# Mutating a minibinder against a winged helix-turn-helix protein

The target was a winged helix-turn-helix domain-containing protein from Metallosphaera.

Target sequence: MSSLSRKRTTYDIIRDMLELSQHGIRKTNLMLSCRLSFDLLKKYLSILETHGLVKEEGRLIVITPKGSAVLQMLTRLDSLDREAKYLDKRLRELIPSTMDSHLKVSRTS

Starting binder: MRLVVTPGLLERLRRALRGLSPREAVRISGEYAGLVEEEAEEDAAALRERARRGEREEAERELARLERHRREFRRLHRRLYRRLVRAYEEERRR

In silico complex, binder last:
Amino acid sequence: MSSLSRKRTTYDIIRDMLELSQHGIRKTNLMLSCRLSFDLLKKYLSILETHGLVKEEGRLIVITPKGSAVLQMLTRLDSLDREAKYLDKRLRELIPSTMDSHLKVSRTS
Amino acid sequence: MRLVVTPGLLERLRRALRGLSPREAVRISGEYAGLVEEEAEEDAAALRERARRGEREEAERELARLERHRREFRRLHRRLYRRLVRAYEEERRR
Repeated sequence: MSSLSRKRTTYDIIRDMLELSQHGIRKTNLMLSCRLSFDLLKKYLSILETHGLVKEEGRLIVITPKGSAVLQMLTRLDSLDREAKYLDKRLRELIPSTMDSHLKVSRTS
Repeated sequence: MRLVVTPGLLERLRRALRGLSPREAVRISGEYAGLVEEEAEEDAAALRERARRGEREEAERELARLERHRREFRRLHRRLYRRLVRAYEEERRR
């Protein structure tokens, strides 16, 4: 279970909002599904609308063609970030950093 | 037509409030209820328009359903909100 907006980047939030908007979504459902406060919901919707990534069609927030292109880029970026973190983790396991052990700080309580 | 207020909406709200401070939970719960009422009124307006345009029997049946769900959500939300405010007031007395 994730807390509201904790540990999420702006890109994470925007990607989620664009994904949910692909077939149209009400603001009430967007607020709960993205776990946003009302202030944050208004802020992000304003950003998305101002930049032409979504539009209001009646009661629904609907992704635009520009929004779909941005969603694809955000999804790709997220995939690349995960791959980079995985490789970094593997390299840290295979290439010991203990050669700089004098730079490591032990946690003392 | 898909109405904003459905059975289970309050439980979804309760889940979304988990982990928040009492102050934030009170604030967000109140804000969410306001947004729900706004969208429910938009749904009601759309149903009244459909009734005027010749879909009277179906639209009025859906409108009655909408109003039942609005009343139930308000009732359940009022209970939840009172508990949240009480938790906030208990925290402040420290």

All structures and mutational effects were computed, and none was measured experimentally.

## Polar contacts of the binder helices

In the first trial, Arg12Phe + Arg15Val + Glu42Trp + Asp43Glu greatly reduced predicted binding. Arg12, in the binder's first helix, had hydrogen-bonded to target Asn29, which phenylalanine's side chain cannot do. Asp43, in the second helix, had formed salt bridges with target Arg26 and Arg59. The variant could not be placed reliably on the target.

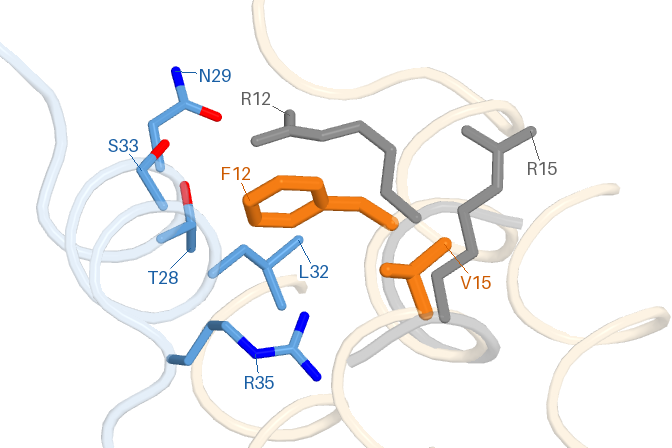
Arg12Phe + Arg15Val, laid onto the earlier pose near target Asn29, Leu32 and Arg35, with old side chains gray, new ones orange and target residues blue. In every panel, a dashed line is a polar contact in that particular model; only those that persist from model to model count as bonds in the text.

Arg2Tyr + Leu20Tyr + Glu31Lys + Asp43Gly was strongly disfavored by the calculation and gave no dependable complex. Glycine removed the carboxylate that had paired with the target arginines and tends to destabilize helices, so it may have contributed.

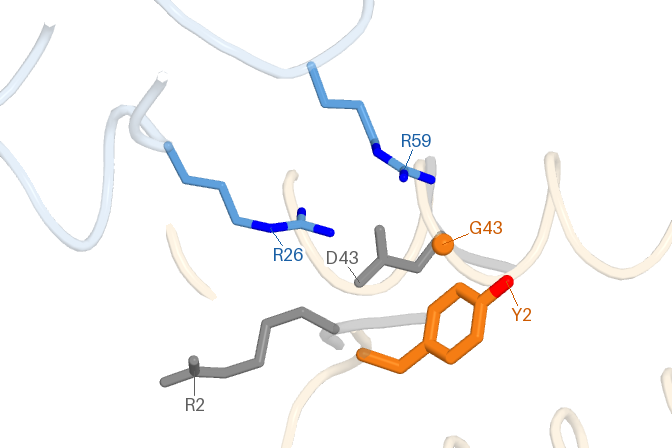
Arg2Tyr + Asp43Gly, laid onto the earlier pose beside target Arg26 and Arg59.

With Arg2Gln + Arg15Gln + Arg18Trp + Glu39Tyr, predicted affinity decreased sharply. Binder Glu39 had made a salt bridge with target Arg26 and hydrogen bonds to target Thr28 and the backbone of Lys27 and Thr28. A bulky, neutral tyrosine probably could not reproduce this network, although the uncertain pose left that unconfirmed.

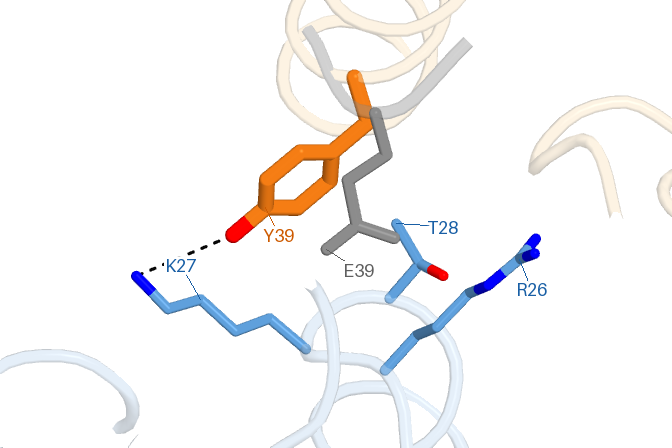
Glu39Tyr beside target Arg26, Lys27 and Thr28.

Arg12Tyr + Leu20Tyr + Asp43Pro was computed to be highly unfavorable, again without a reliable pose. Rigid rings replaced the binder side chains that had reached target Asn29 and Leu4, while proline removed the acid at position 43 and may have distorted the second helix.

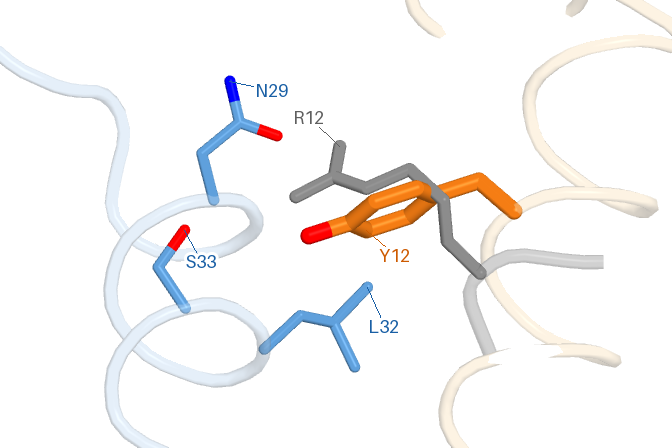
Arg12Tyr near target Asn29, Leu32 and Ser33.

Leu35Phe + Glu39Met was far inferior by the score, and its placement was uncertain. Binder Leu35 had fitted against target Lys27, Thr28 and Phe38, where a ring might be too large. Methionine lacked the charge and hydrogen-bonding oxygens of Glu39. Either change could have been responsible.

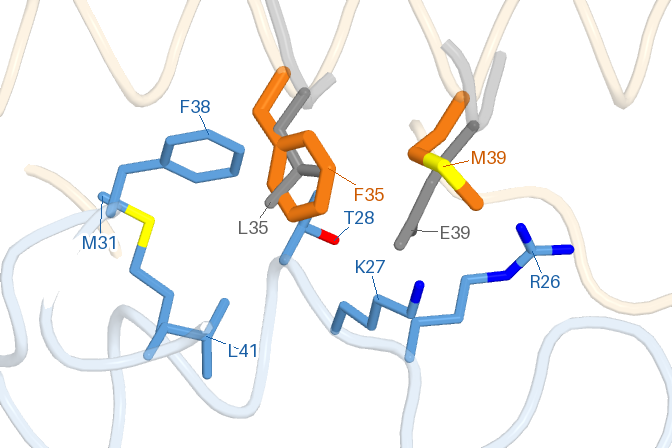
Leu35Phe + Glu39Met among target Arg26, Lys27, Thr28 and Phe38.

## The surface around target Leu32

Leu3Tyr + Ala16Arg + Asp43Thr reduced predicted binding severely and yielded no credible pose. Binder Ala16 had only grazed target Leu4, Leu32 and Arg35. Arginine there risked repulsion from that target arginine, while threonine could not replace the salt bridges of Asp43.

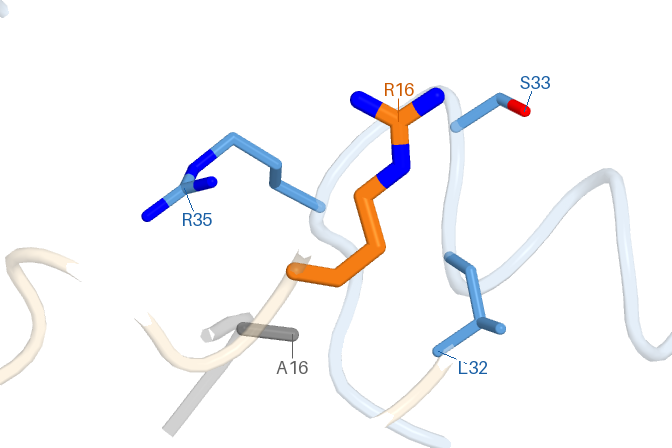
Ala16Arg near target Leu32, Ser33 and Arg35.

The calculation also disfavored Arg12Met + Leu13Asn + Leu20Gln, though less heavily. The binder lost the group that had hydrogen-bonded to target Asn29, and polar amides replaced leucines near target Leu32 and Leu4. No trustworthy pose emerged to distinguish these effects.

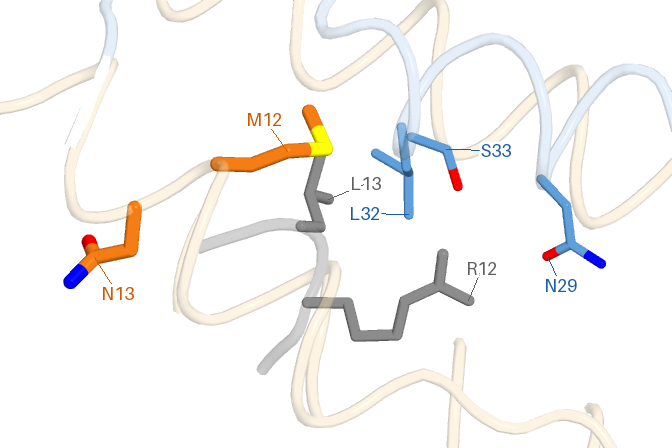
Arg12Met + Leu13Asn, laid onto the earlier pose near target Asn29 and Leu32.

With Leu3Phe + Ala16Phe + Tyr32Phe, predicted affinity increased greatly, and this variant became the best design so far. Unlike the small alanine, binder Phe16 lay against target Leu32, Arg35 and Leu36, and its backbone hydrogen-bonded to Arg35. Binder Phe32 kept the tyrosine's contacts with target Thr28, Met31 and Leu32, while Phe3 remained peripheral. Binder Glu31 also gained a hydrogen bond to the backbone of target Phe38. Burial of nonpolar surface by Phe16 was the likeliest explanation, but no variant isolated it.

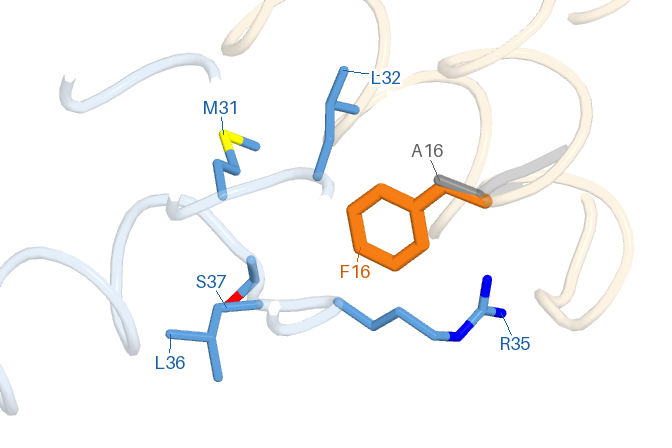
Ala16Phe beside target Leu32, Arg35 and Leu36.

## The target's basic loops and neighboring surfaces

Added to that design, Arg2Glu + Phe3Leu + Glu38Arg + Leu76Glu improved predicted binding and was carried forward. The new residues made little or no contact, and binder position 2 lost its backbone hydrogen bond to target Arg26. Binder Glu39, however, gained a backbone hydrogen bond to that arginine and packing against target Lys27. An acidic Glu2 may have suited the nearby target arginines, but the contacts offered no clear explanation.

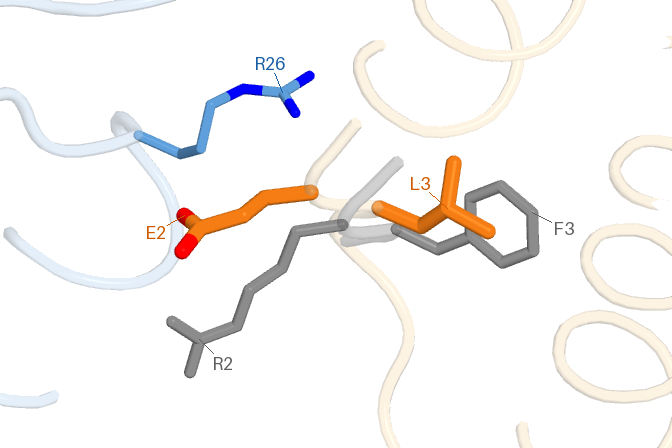
Arg2Glu + Phe3Leu near target Arg26.

Glu2Tyr + Arg12Lys + Leu13Phe + Glu42Asp was much inferior by the score to the best design so far. Binder Arg12 had by then bonded to both Asn29 and Ser33 of the target, whereas lysine, lacking the branched guanidinium group, kept only the bond to Ser33. The shorter Asp42 lost the salt bridge that Glu42 now made with target Arg26, and binder Phe16 lost contact with target Leu36. These losses may have acted together.

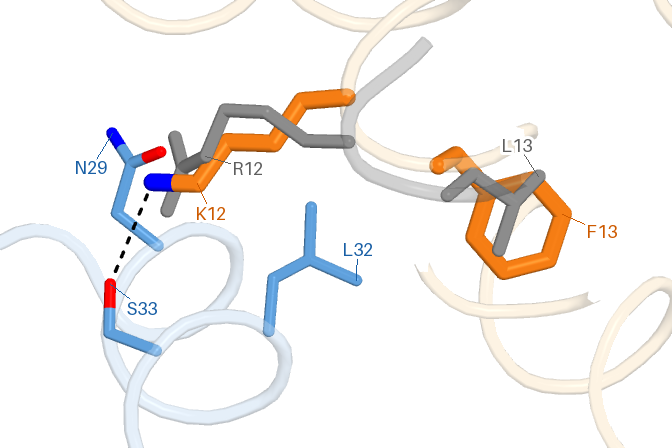
Arg12Lys + Leu13Phe beside target Asn29, Leu32 and Ser33.

Predicted affinity decreased steeply with Leu9Ile + Phe16Gln + Phe32Asn + Glu42Arg, and the pose became unreliable. The binder rings that had covered target Leu32 gave way to polar amides, and Arg42 brought positive charge toward target Arg26. Both changes were plausible causes.

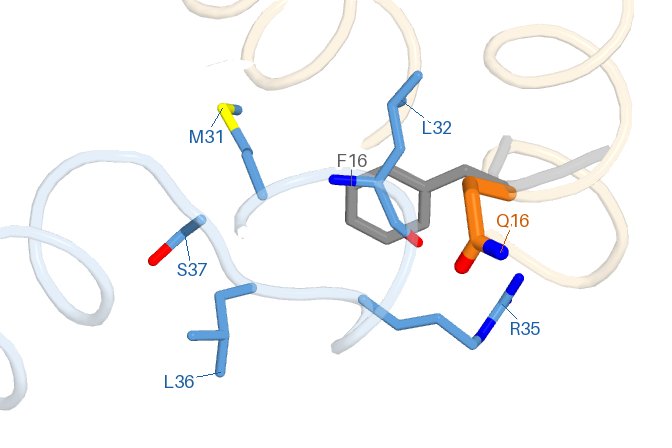
Phe16Gln, laid onto the earlier pose near target Leu32, Arg35 and Leu36.

Arg15Gln + Val36Ala + Glu42Ala left predicted binding essentially unchanged and was not retained. Binder position 15 lost its backbone hydrogen bond to target Arg35, and Ala42 could not pair with target Arg26. Those interactions therefore appeared dispensable in this combination. Binder Ala36, like valine, merely brushed target Thr28.

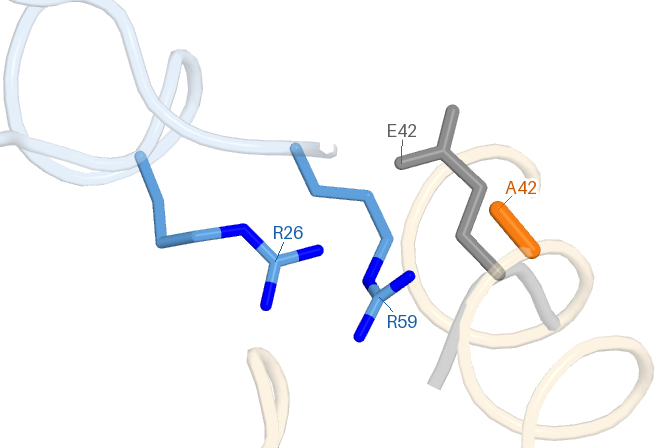
Glu42Ala near target Arg26 and Arg59.

## Packing near target Thr28 and Phe38

Leu13Glu + Leu35Val was computed to be very unfavorable. Binder Leu13 had rested on target Leu32, which the charged glutamate scarcely reached. The shorter Val35 kept target Thr28 and Phe38 but lost Lys27, and the salt bridge from binder Glu42 disappeared. Poorer nonpolar packing was a reasonable inference.

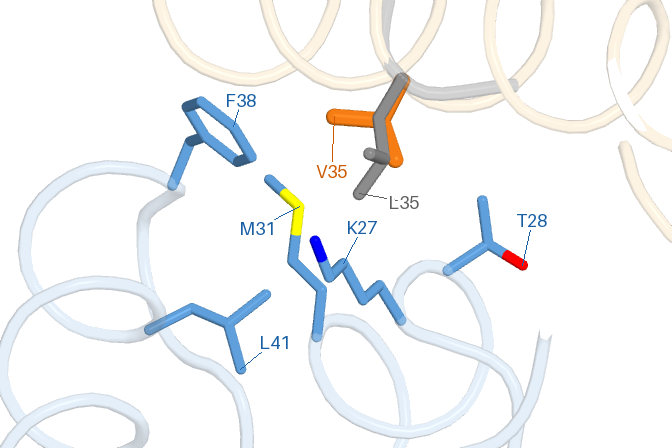
Leu35Val beside target Lys27, Thr28 and Phe38.

Glu2Asp + Glu31Lys markedly reduced predicted binding. Binder Asp2 stayed as peripheral as glutamate. Lys31 still lay against target Phe38 and relieved the like-charge approach to target Asp39, but lost the hydrogen bond to the Phe38 backbone. These modest changes did not readily account for so large an effect.

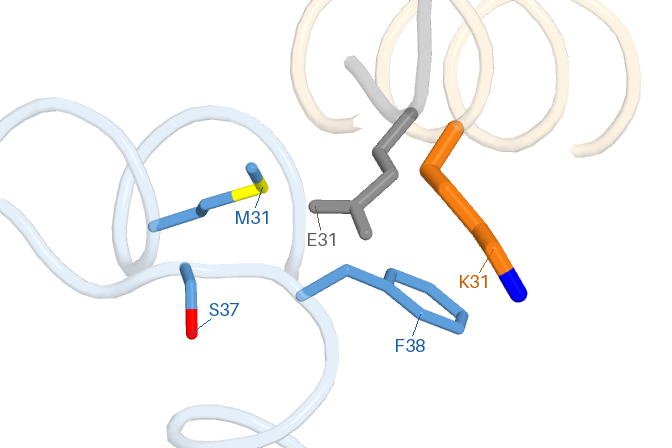
Glu31Lys near target Met31, Ser37 and Phe38.

The calculation favored Glu31Asn + Val36Leu, which became the best design so far. Neutral Asn31 kept the binder's contact with target Phe38 without placing an acid beside target Asp39, and the longer Leu36 packed against target Thr28. Either could have helped. The gain came despite losing the hydrogen bond from binder position 31 and the salt bridge from binder Glu39, so neither seemed essential.

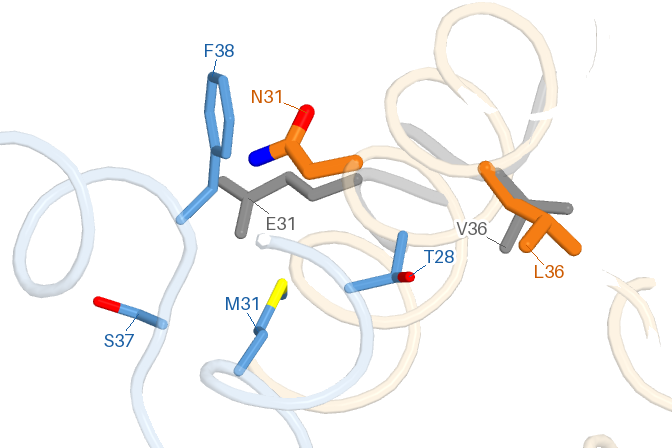
Glu31Asn + Val36Leu beside target Thr28 and Phe38.

Against this design, Phe16Asn + Asn31Leu + Ala46Tyr caused a large decrease in predicted affinity. Binder Asn16 touched target Leu32 and bonded to its backbone, but gave up target Arg35 and Leu36. The neighboring binder residues Leu13 and Arg15 also lost contacts. Leu31 still met target Phe38, and Tyr46 newly reached target Arg59, apparently without compensating for the loosened first helix.

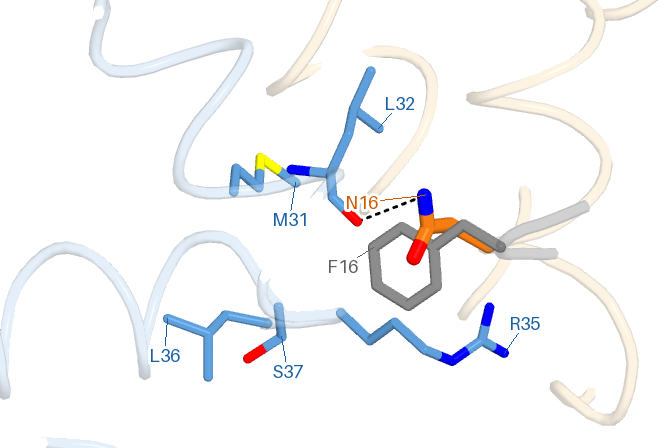
Phe16Asn near target Leu32, Arg35 and Leu36.

Arg27Met + Leu36Arg + Arg38Ile + Asp43Met was strongly disfavored by the calculation and produced no convincing complex. Methionines removed the binder's salt bridges from Arg27 to target Asp39 and from Asp43 to the target arginines. Arginine also replaced the leucine resting on target Thr28. The separate effects could not be resolved.

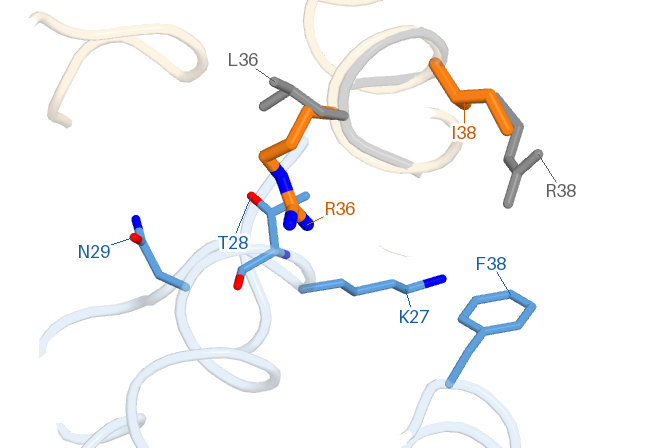
Leu36Arg + Arg38Ile, laid onto the earlier pose near target Thr28 and Phe38.

## What the predictions favor

The best design overall carried Arg2Glu + Ala16Phe + Glu31Asn + Tyr32Phe + Val36Leu + Glu38Arg + Leu76Glu. Its interface was confidently modelled, and its predicted binding was greatly improved over the start.

Final binder: MELVVTPGLLERLRRFLRGLSPREAVRISGNFAGLLEREAEEDAAALRERARRGEREEAERELARLERHRREFRREHRRLYRRLVRAYEEERRR

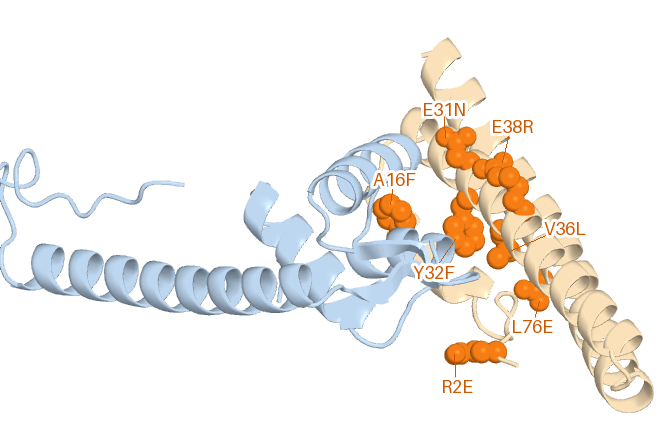
The final complex, with the target pale blue, the binder pale orange and side chains differing from the start as orange spheres.

The predictions favored nonpolar coverage of target Thr28, Met31, Leu32, Leu36 and Phe38, supplied by binder phenylalanines at 16 and 32 and leucines at 13, 35 and 36. Around this patch they favored binder Arg12 for hydrogen bonds to target Asn29 and Ser33, Arg27 opposite target Asp39, and a small neutral amide at 31. Binder Glu39 anchored the target's Lys27–Thr28 backbone, and Asp43 paired with target Arg26 and Arg59. Binder positions 15 and 42 appeared more tolerant.

The calculations argued against polar residues at binder positions 13, 16 and 32, resizing Leu35, lysine at 31, and replacing Arg12, Glu39 or Asp43. Because every trial combined mutations, each of these preferences remained an inference.